# Shaping an antibody Fv against YifE

The surface our binder covers is made of short helical stretches and the loops beside them, with a mixture of charged, polar and hydrophobic side chains. It belongs to the UPF0438 protein YifE from Gallaecimonas, and the binder is an antibody Fv with a heavy chain (HC) and a light chain (LC). Every structure and every effect on binding described here comes from computation, not from an experiment.

Target sequence: MNSFMSGKKFFDDLNYPRGFQRSGDFTITEANVLTDKGMGMHLLASGQREPMTSDEQRFVSVCRGEVPASSVEEKVWMKYLNRITQRRHIYTICDAPARNGTPDFDTSDSSDE

Starting design: VH: QVQLQESGPGLVKPSETLSLTCTVSGFSVSDGYWHWVRQAPGKGLEWLGVILDEENTHYNTPFTSRLTISVDTSKNQFSLKLSSVTAADTAVYYCARESEEGPDHWGQGTLVTVSS VL: EIVLTQSPDFQSVTPKEKVTITCRASQSVANGLHWYQQKPDQSPKLLIKHASELHSGIPSRFSGSGSGTDFTLTINSLEAEDAATYYCQQASGDQFTFGQGTKLEIK

Modelled complex:
């Protein structure tokens, strides 16, 4: 069983319209973690998915502020949240108000069907 | 002005531990992710592993039992130890930095020969 | 484990011609496929990241395409300095894997 996998790729078109890797915010490794595991991390962080591994349980505790981030998934997710909070603050100050949601993702990038 | 320089013994006896250090200039070793890649003579590139920080290291699966990658922030270095070497471990060993621009800074490589 | 298979292993080519090198992954890597050039006695050099994004400072005659399992590196109007070995690399999950390489020689 692979922790954080959801079968869907994670994208954030609101905050990263050109993708994580073209943003200048993330390395290849970090962007891969977000793309491959970000949907699972999002669902766990929001409580929509129950943690099933010890790694996932620890991740949820980090999201609740109970323990500090240690794993790569935890650090990358916290980095991502920090970046989108900073970007939203800048956009809210400078841009006309827009309805701003959590990144909900369409990970149905069509490889096939 | 980023420079990476591999150093260590060029000759290692079979069954011993191969130990290399990559010295980093121009960047803090805390800024980036640090790779080891090797290339046997006349062969292709083989990724060995990456260290993200003192707590997070990923190894190429066949090497998980023999390979240790570590970082020393006080010396601005990261290191590789490969135990129980054989002639198959003879290779040029490269260190590389992964940043948001990708793995675009590499050391010049150092040849390590495993021989009696 | 993901295996990358490049084709051809070796190609002798004429300057100014178009060269195509392929890389096939044993399972989908989406766009997590990168290309490197290695000239004799030199360290590898990143050419293309994320299948198609040309790295800074790389000449525009290089381009990449593909997604999923089938990827192509193209050199448009080959120059003599392009004689090298080219590697694809998948970098998905926590594993980085290189293809076996494609050696280009100039006639």

Residues are numbered sequentially along each chain, not by an antibody scheme. Each round makes one substitution in the parent, meaning the best design so far, and is judged against it.

## The LC CDR3 loop

Would LC Phe96Arg leave the Fv binding the target any differently from the parent? Yes, more weakly, the prediction says. Phe96 only grazes target Thr29, yet with arginine there the Fv finds no reliable docking position. So faint a contact explains little, though a flexible, charged side chain may be a poor stand-in for a ring that could be supporting the loop.

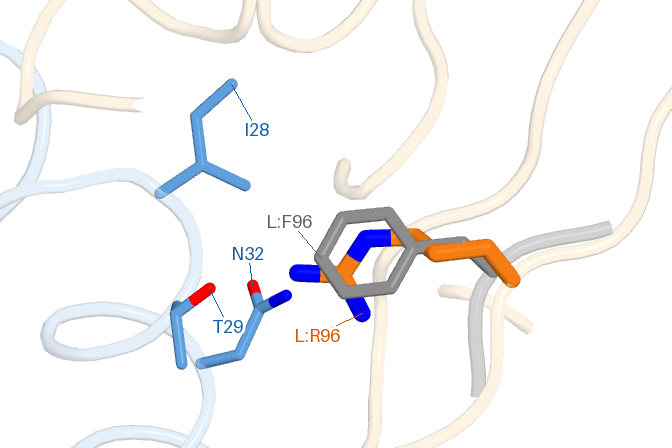
LC Phe96Arg is overlaid on the parent's pose, with the old side chain in gray, the new one in orange and target Ile28, Thr29 and Asn32 in blue. In every panel, a dashed line is a polar contact in that particular model; the discussion ignores those that don't recur across predictions.

What is your opinion: does LC Ala91Gly push affinity up or down? Down, by the calculation. Ala91 hydrogen-bonds through its backbone to target Asn32, while the glycine variant cannot be placed with confidence. Glycine has the same backbone atoms to offer, so the likelier cost is a looser loop once the methyl group is gone.

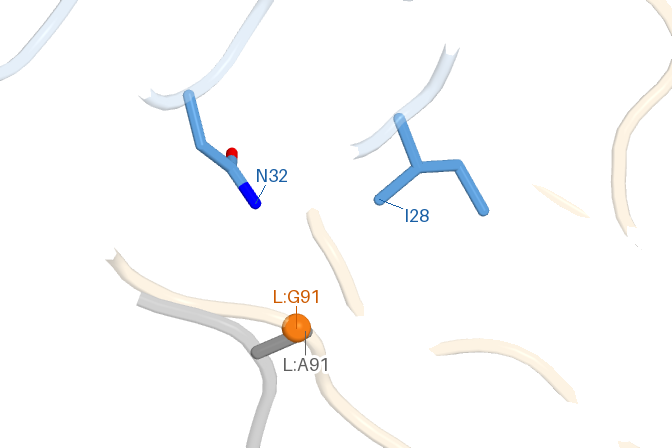
LC Ala91Gly is shown with target Ile28 and Asn32.

Is LC Ala91Trp, at the same position, an upgrade or a downgrade? A predicted downgrade. Again no dependable complex emerges, so we cannot follow the bond to target Asn32. With both a smaller and a much larger residue faring worse, we may infer that alanine restrains the backbone without crowding its neighbours.

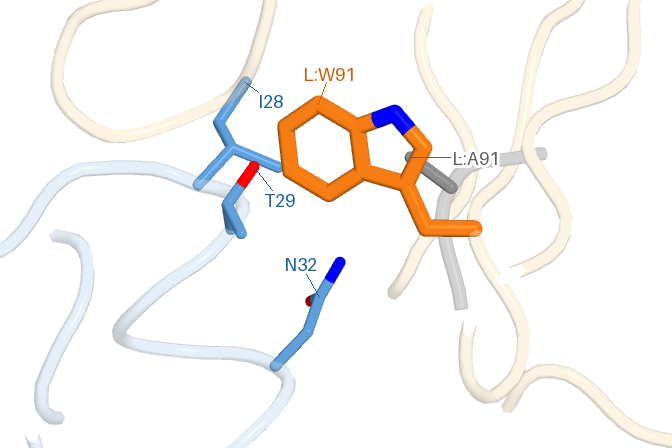
LC Ala91Trp is overlaid on the parent's pose beside target Ile28, Thr29 and Asn32.

## The LC loops facing target Gln21 to Asp36

Is LC Glu53Thr a neutral change as far as binding goes? No, it is computed to be detrimental. Glu53, in CDR2, forms a salt bridge with target Arg22, and the variant's placement is uncertain. Threonine is short and uncharged, and it removes this parent's only salt bridge to that arginine, which plausibly accounts for the loss.

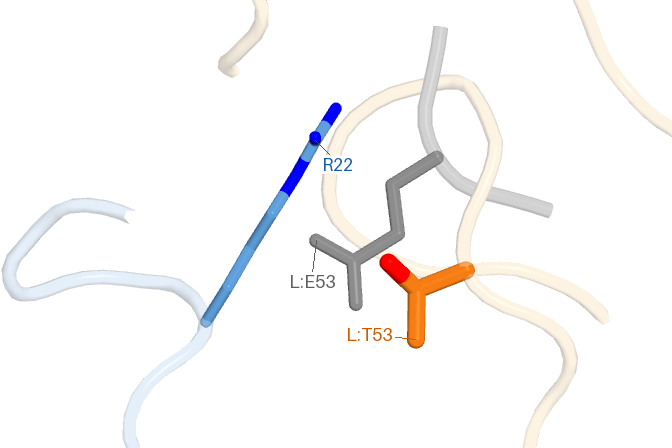
LC Glu53Thr is shown with target Arg22.

How would LC Asn31Asp change the Fv's engagement with the target? It strengthens the modelled engagement, and this variant becomes the parent. Asn31, in CDR1, brushes target Gln21, whereas Asp31 makes no consistent contact; elsewhere, HC Glu55 comes to rest against target Ser70. These contacts do not really explain the gain, although added negative charge may suit the neighbourhood of target Arg22.

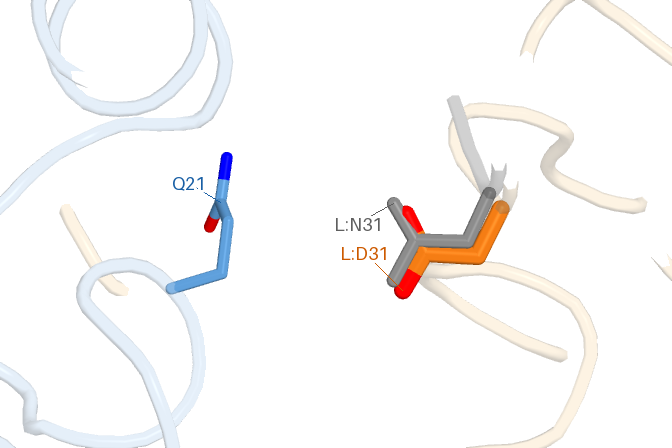
LC Asn31Asp is shown with target Gln21.

Is it true that LC Ser92Tyr would leave binding unaffected? No, binding is expected to drop. Ser92, in CDR3, lies just within reach of target Asn32 and Asp36, and the tyrosine variant has no well-defined bound position. A bulky ring may disturb this stretch of loop, which meets the target mainly through its backbone.

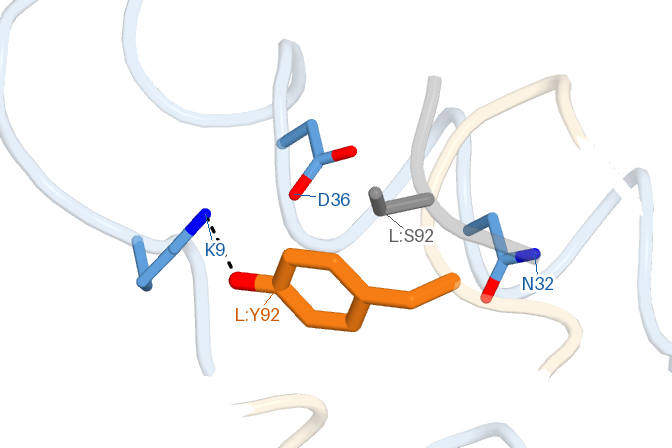
LC Ser92Tyr is shown with target Lys9, Asn32 and Asp36.

Would the Fv bind any differently with LC Phe96Ile? Yes, it is predicted to bind far more weakly. In the current parent, Phe96 lies against target Ile28, and with isoleucine no convincing complex forms. Since arginine also fares worse here, and hydrophobicity alone is evidently not enough, the size and flat shape of the ring probably matter.

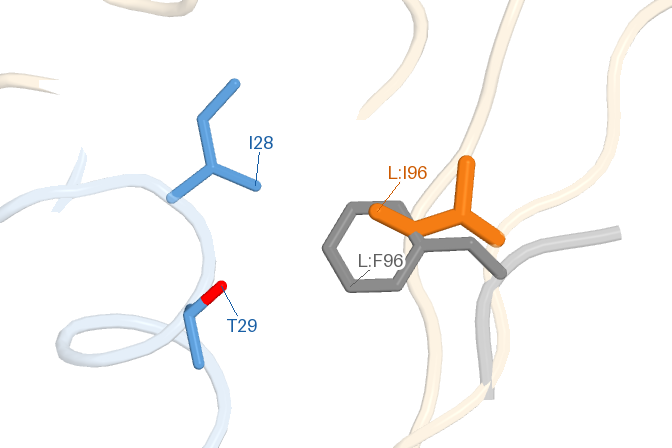
LC Phe96Ile is shown with target Ile28 and Thr29.

Which way would you say LC Ser52Asp pushes affinity? Up, in the prediction, and the substitution is carried forward. Ser52, in CDR2, scarcely reaches target Arg22, but Asp52 forms a salt bridge with it, while the contact between HC Glu55 and target Ser70 recedes. An arginine can engage more than one carboxylate, so a second acid beside LC Glu53 is a likely source of the gain.

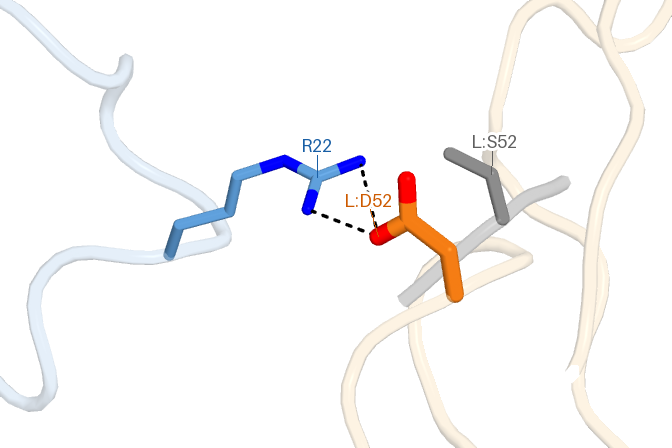
LC Ser52Asp is shown with target Arg22.

## HC CDR2 and the helix at target Val72

For binding, is HC Asn56Gln an upgrade or a downgrade? A computed upgrade, which gives us a new parent. Asn56 hydrogen-bonds to the backbone of target Ser70 and Val72 and leans on Ser71 and Val72. Glutamine, longer by one methylene, instead hydrogen-bonds to target Glu73.

Its neighbours adjust too. HC Tyr33 now meets target Val72, and HC Asp53 settles against target Ser71 and bonds to the Val72 backbone. Meanwhile HC Asp53 and Glu55 both lose their salt bridges to target Lys75, and Glu55 loses a hydrogen bond to target Ser70. The benefit may therefore come from reseating the loop as much as from any one bond.

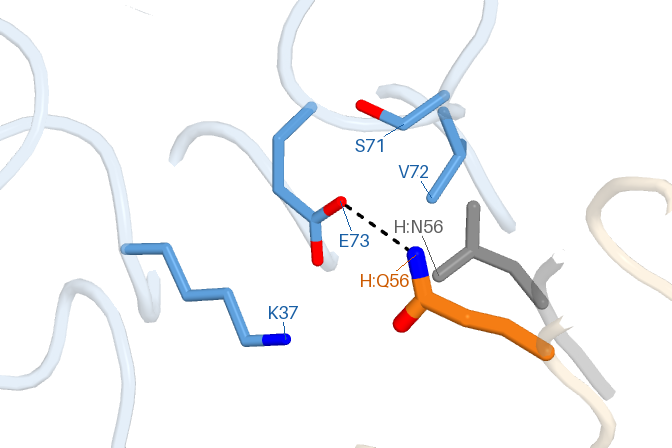
HC Asn56Gln is shown with target Lys37, Ser71, Val72 and Glu73, the earlier binder overlaid on the new pose.

## HC CDR3 and the LC side of the site

Is HC Glu100Trp neutral for binding? No, it is predicted to be strongly detrimental. Glu100, in CDR3, fits against target Gly24, Phe26 and Thr27 and forms a salt bridge with target Lys79, despite lying near the like charge of target Glu30. Tryptophan keeps only the Gly24 contact and adds a backbone-to-backbone hydrogen bond with target Ile28. Its large ring seems unable to follow this target loop as a slimmer polar side chain can.

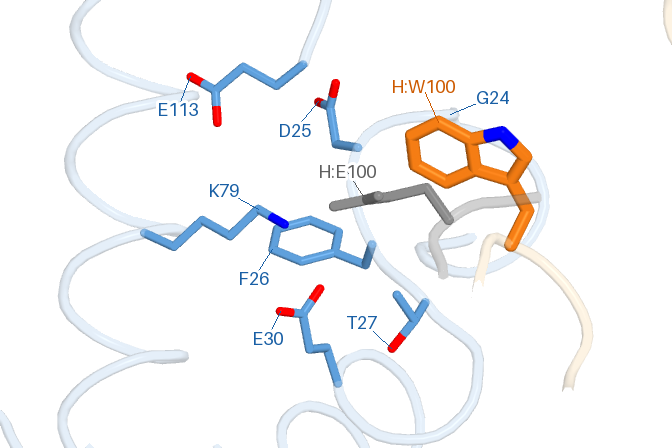
HC Glu100Trp is shown with target Gly24, Asp25, Phe26, Thr27, Glu30, Lys79 and Glu113.

What would HC Pro103Ile do to engagement with the target? It strengthens the computed engagement, and Ile103 joins the parent. Proline and isoleucine both only skim target Ile28, so the local contacts offer no explanation. Farther away, HC Gln56 takes up contact with target Val72 and bonds to its backbone. HC Asp53 gives up its own bond there and its contact with target Ser71, but also moves clear of the like charge on target Glu73. Replacing the rigid proline may let the Fv sit a little differently.

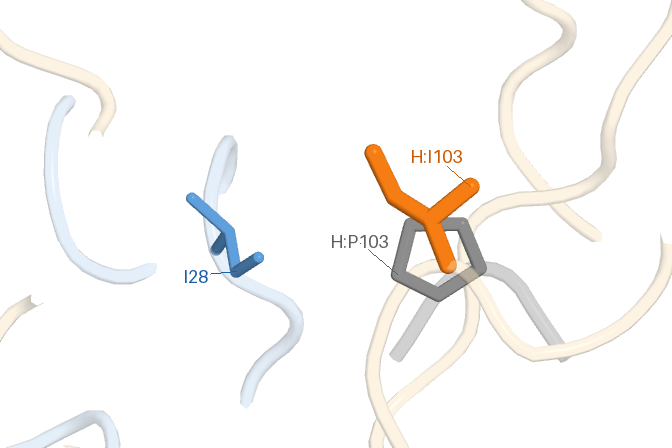
HC Pro103Ile is shown with target Ile28.

Is it true that LC Glu53Thr, made in the present parent, would leave binding unaffected? Yes, predicted binding is essentially the same, and the parent keeps Glu53. The salt bridge to target Arg22 gives way to a glancing touch from threonine. The same substitution is harmful in the starting design, but LC Asp52 now also pairs with that arginine and may make Glu53 dispensable. That remains an inference, since the two parents differ at other positions too.

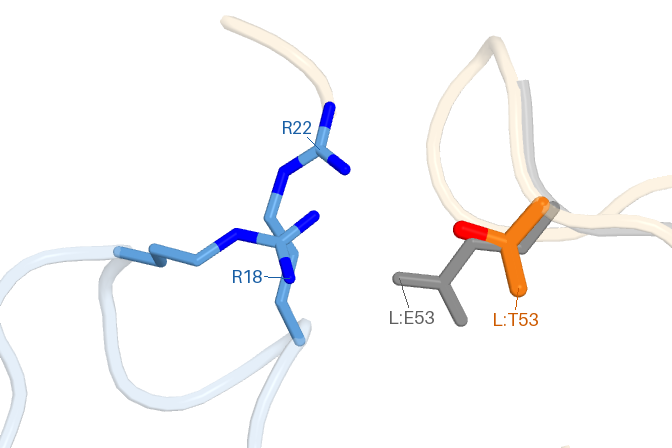
LC Glu53Thr is shown with target Arg18 and Arg22.

Would HC Glu100Asn leave the Fv binding any differently from the parent? No, essentially no differently in the model, so Glu100 stays. Asparagine still lies against target Gly24 and Phe26, and it hydrogen-bonds to the backbone of Gly24 and Thr27. The salt bridge to target Lys79 goes, but so does the like-charge encounter with target Glu30, and these changes may roughly cancel. Set beside tryptophan, this suggests that a compact polar fit matters more here than charge.

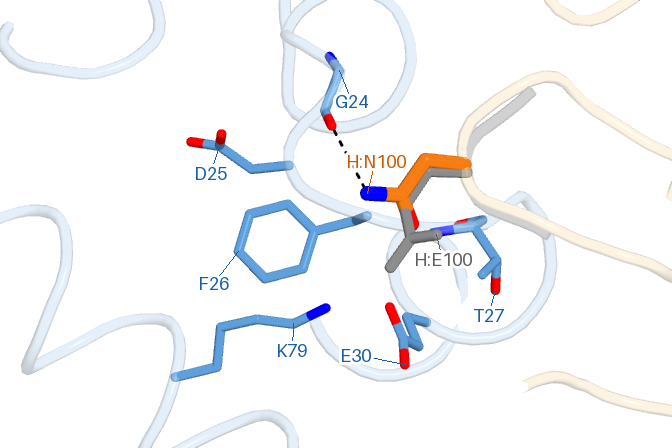
HC Glu100Asn is shown with target Gly24, Asp25, Phe26, Thr27, Glu30 and Lys79.

In your view, does HC Ser99Gln move affinity up or down? Far down, according to the prediction. Ser99, in CDR3, makes only marginal contact with target Thr27, and the glutamine variant yields no trustworthy bound arrangement. That contact hardly accounts for so large an effect; perhaps the loop needs a small residue here to keep HC Glu98 and Glu100 in position.

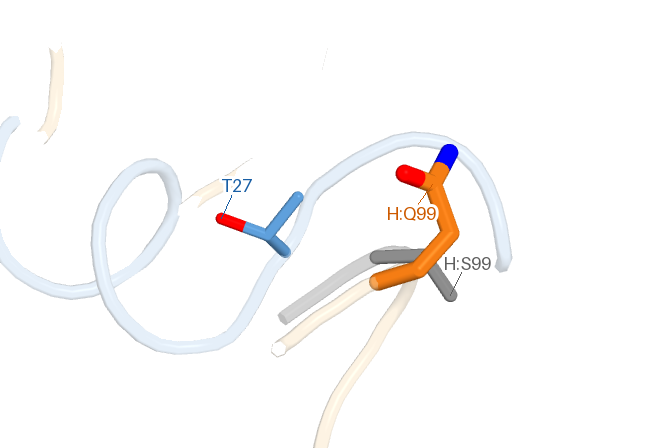
HC Ser99Gln is overlaid on the parent's pose beside target Thr27.

Is the HC Glu98Gln variant an upgrade or a downgrade? A severe downgrade in predicted binding. Glu98 nestles against target Thr27 and Thr29, hydrogen-bonding to both and to the backbone of Ile28 and Thr29; with glutamine, the Fv has no clear docking position. These target residues lie where a helix begins, and exposed backbone NH groups at such a spot favor a carboxylate. Glutamine is nearly the same size but loses the charge and swaps an acceptor for a donor, which probably breaks the network.

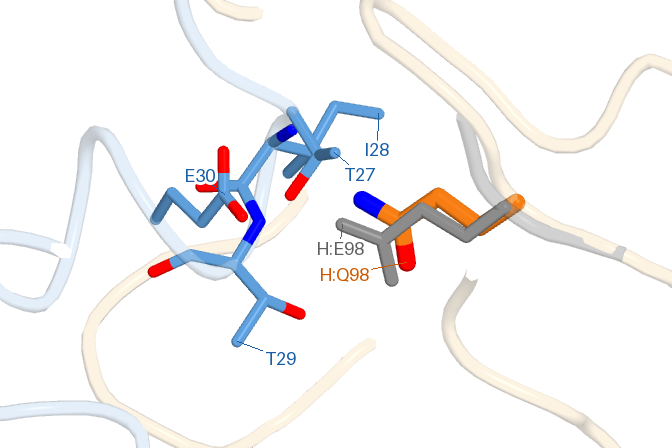
HC Glu98Gln is overlaid on the parent's pose beside target Thr27, Ile28, Thr29 and Glu30.

Is LC His34Met a neutral change? No, it is detrimental to modelled binding, and the parent stands. Both side chains at this CDR1 position press against target Ile28, but in the variant HC Tyr33 loses its contact with target Thr29. The flexible methionine may support the target helix less precisely than the histidine ring does, with consequences for the other chain.

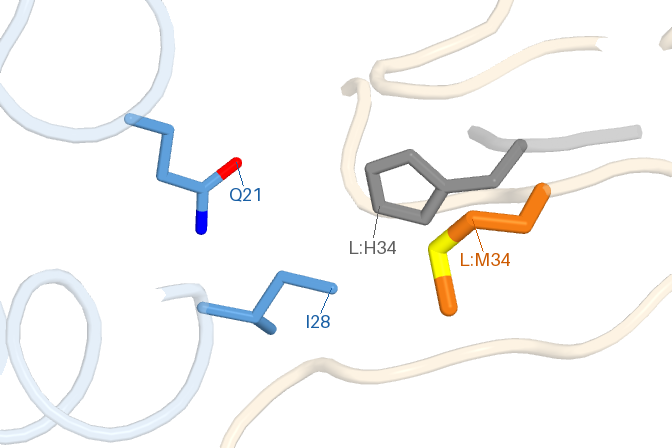
LC His34Met is shown with target Gln21 and Ile28.

## The interface as a whole

The best design of the series is LC Asn31Asp + LC Ser52Asp + HC Asn56Gln + HC Pro103Ile. It ranks far above the start in predicted binding, and its interface is modelled with confidence.

Final design: VH: QVQLQESGPGLVKPSETLSLTCTVSGFSVSDGYWHWVRQAPGKGLEWLGVILDEEQTHYNTPFTSRLTISVDTSKNQFSLKLSSVTAADTAVYYCARESEEGIDHWGQGTLVTVSS VL: EIVLTQSPDFQSVTPKEKVTITCRASQSVADGLHWYQQKPDQSPKLLIKHADELHSGIPSRFSGSGSGTDFTLTINSLEAEDAATYYCQQASGDQFTFGQGTKLEIK

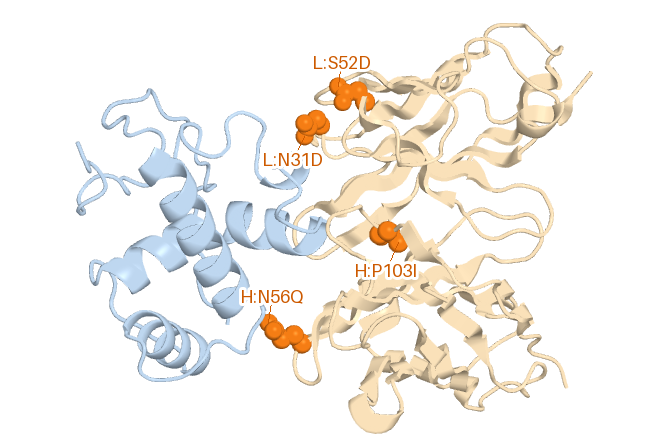
The whole final complex is shown with the target in pale blue, the binder in pale orange and the side chains that differ from the start as orange spheres.

So what does this target want from a binder? At target Thr27 to Glu30, the predictions strongly favor the carboxylate of HC Glu98 over its amide. Around it they place rings: HC Tyr33 hydrogen-bonds to target Glu30, while LC His34 and Phe96 lie against target Ile28. They also favor a small serine at HC 99, a polar glutamate or asparagine at HC 100, and isoleucine over proline at HC 103.

At target Arg22, the predictions favor acids. LC Asp31, Asp52 and Glu53 all form salt bridges with it in the final model, although Glu53 can by then give way to threonine. At target Ser71 to Glu73, they favor the longer amide of HC Gln56, with HC Leu52 and Tyr33 also covering Val72.

They argue against bulky replacements at LC 91, LC 92, HC 99 and HC 100, against glycine at LC 91, against neutralizing HC Glu98, and against exchanging the rings at LC 34 and LC 96 for the open-chain side chains tried here.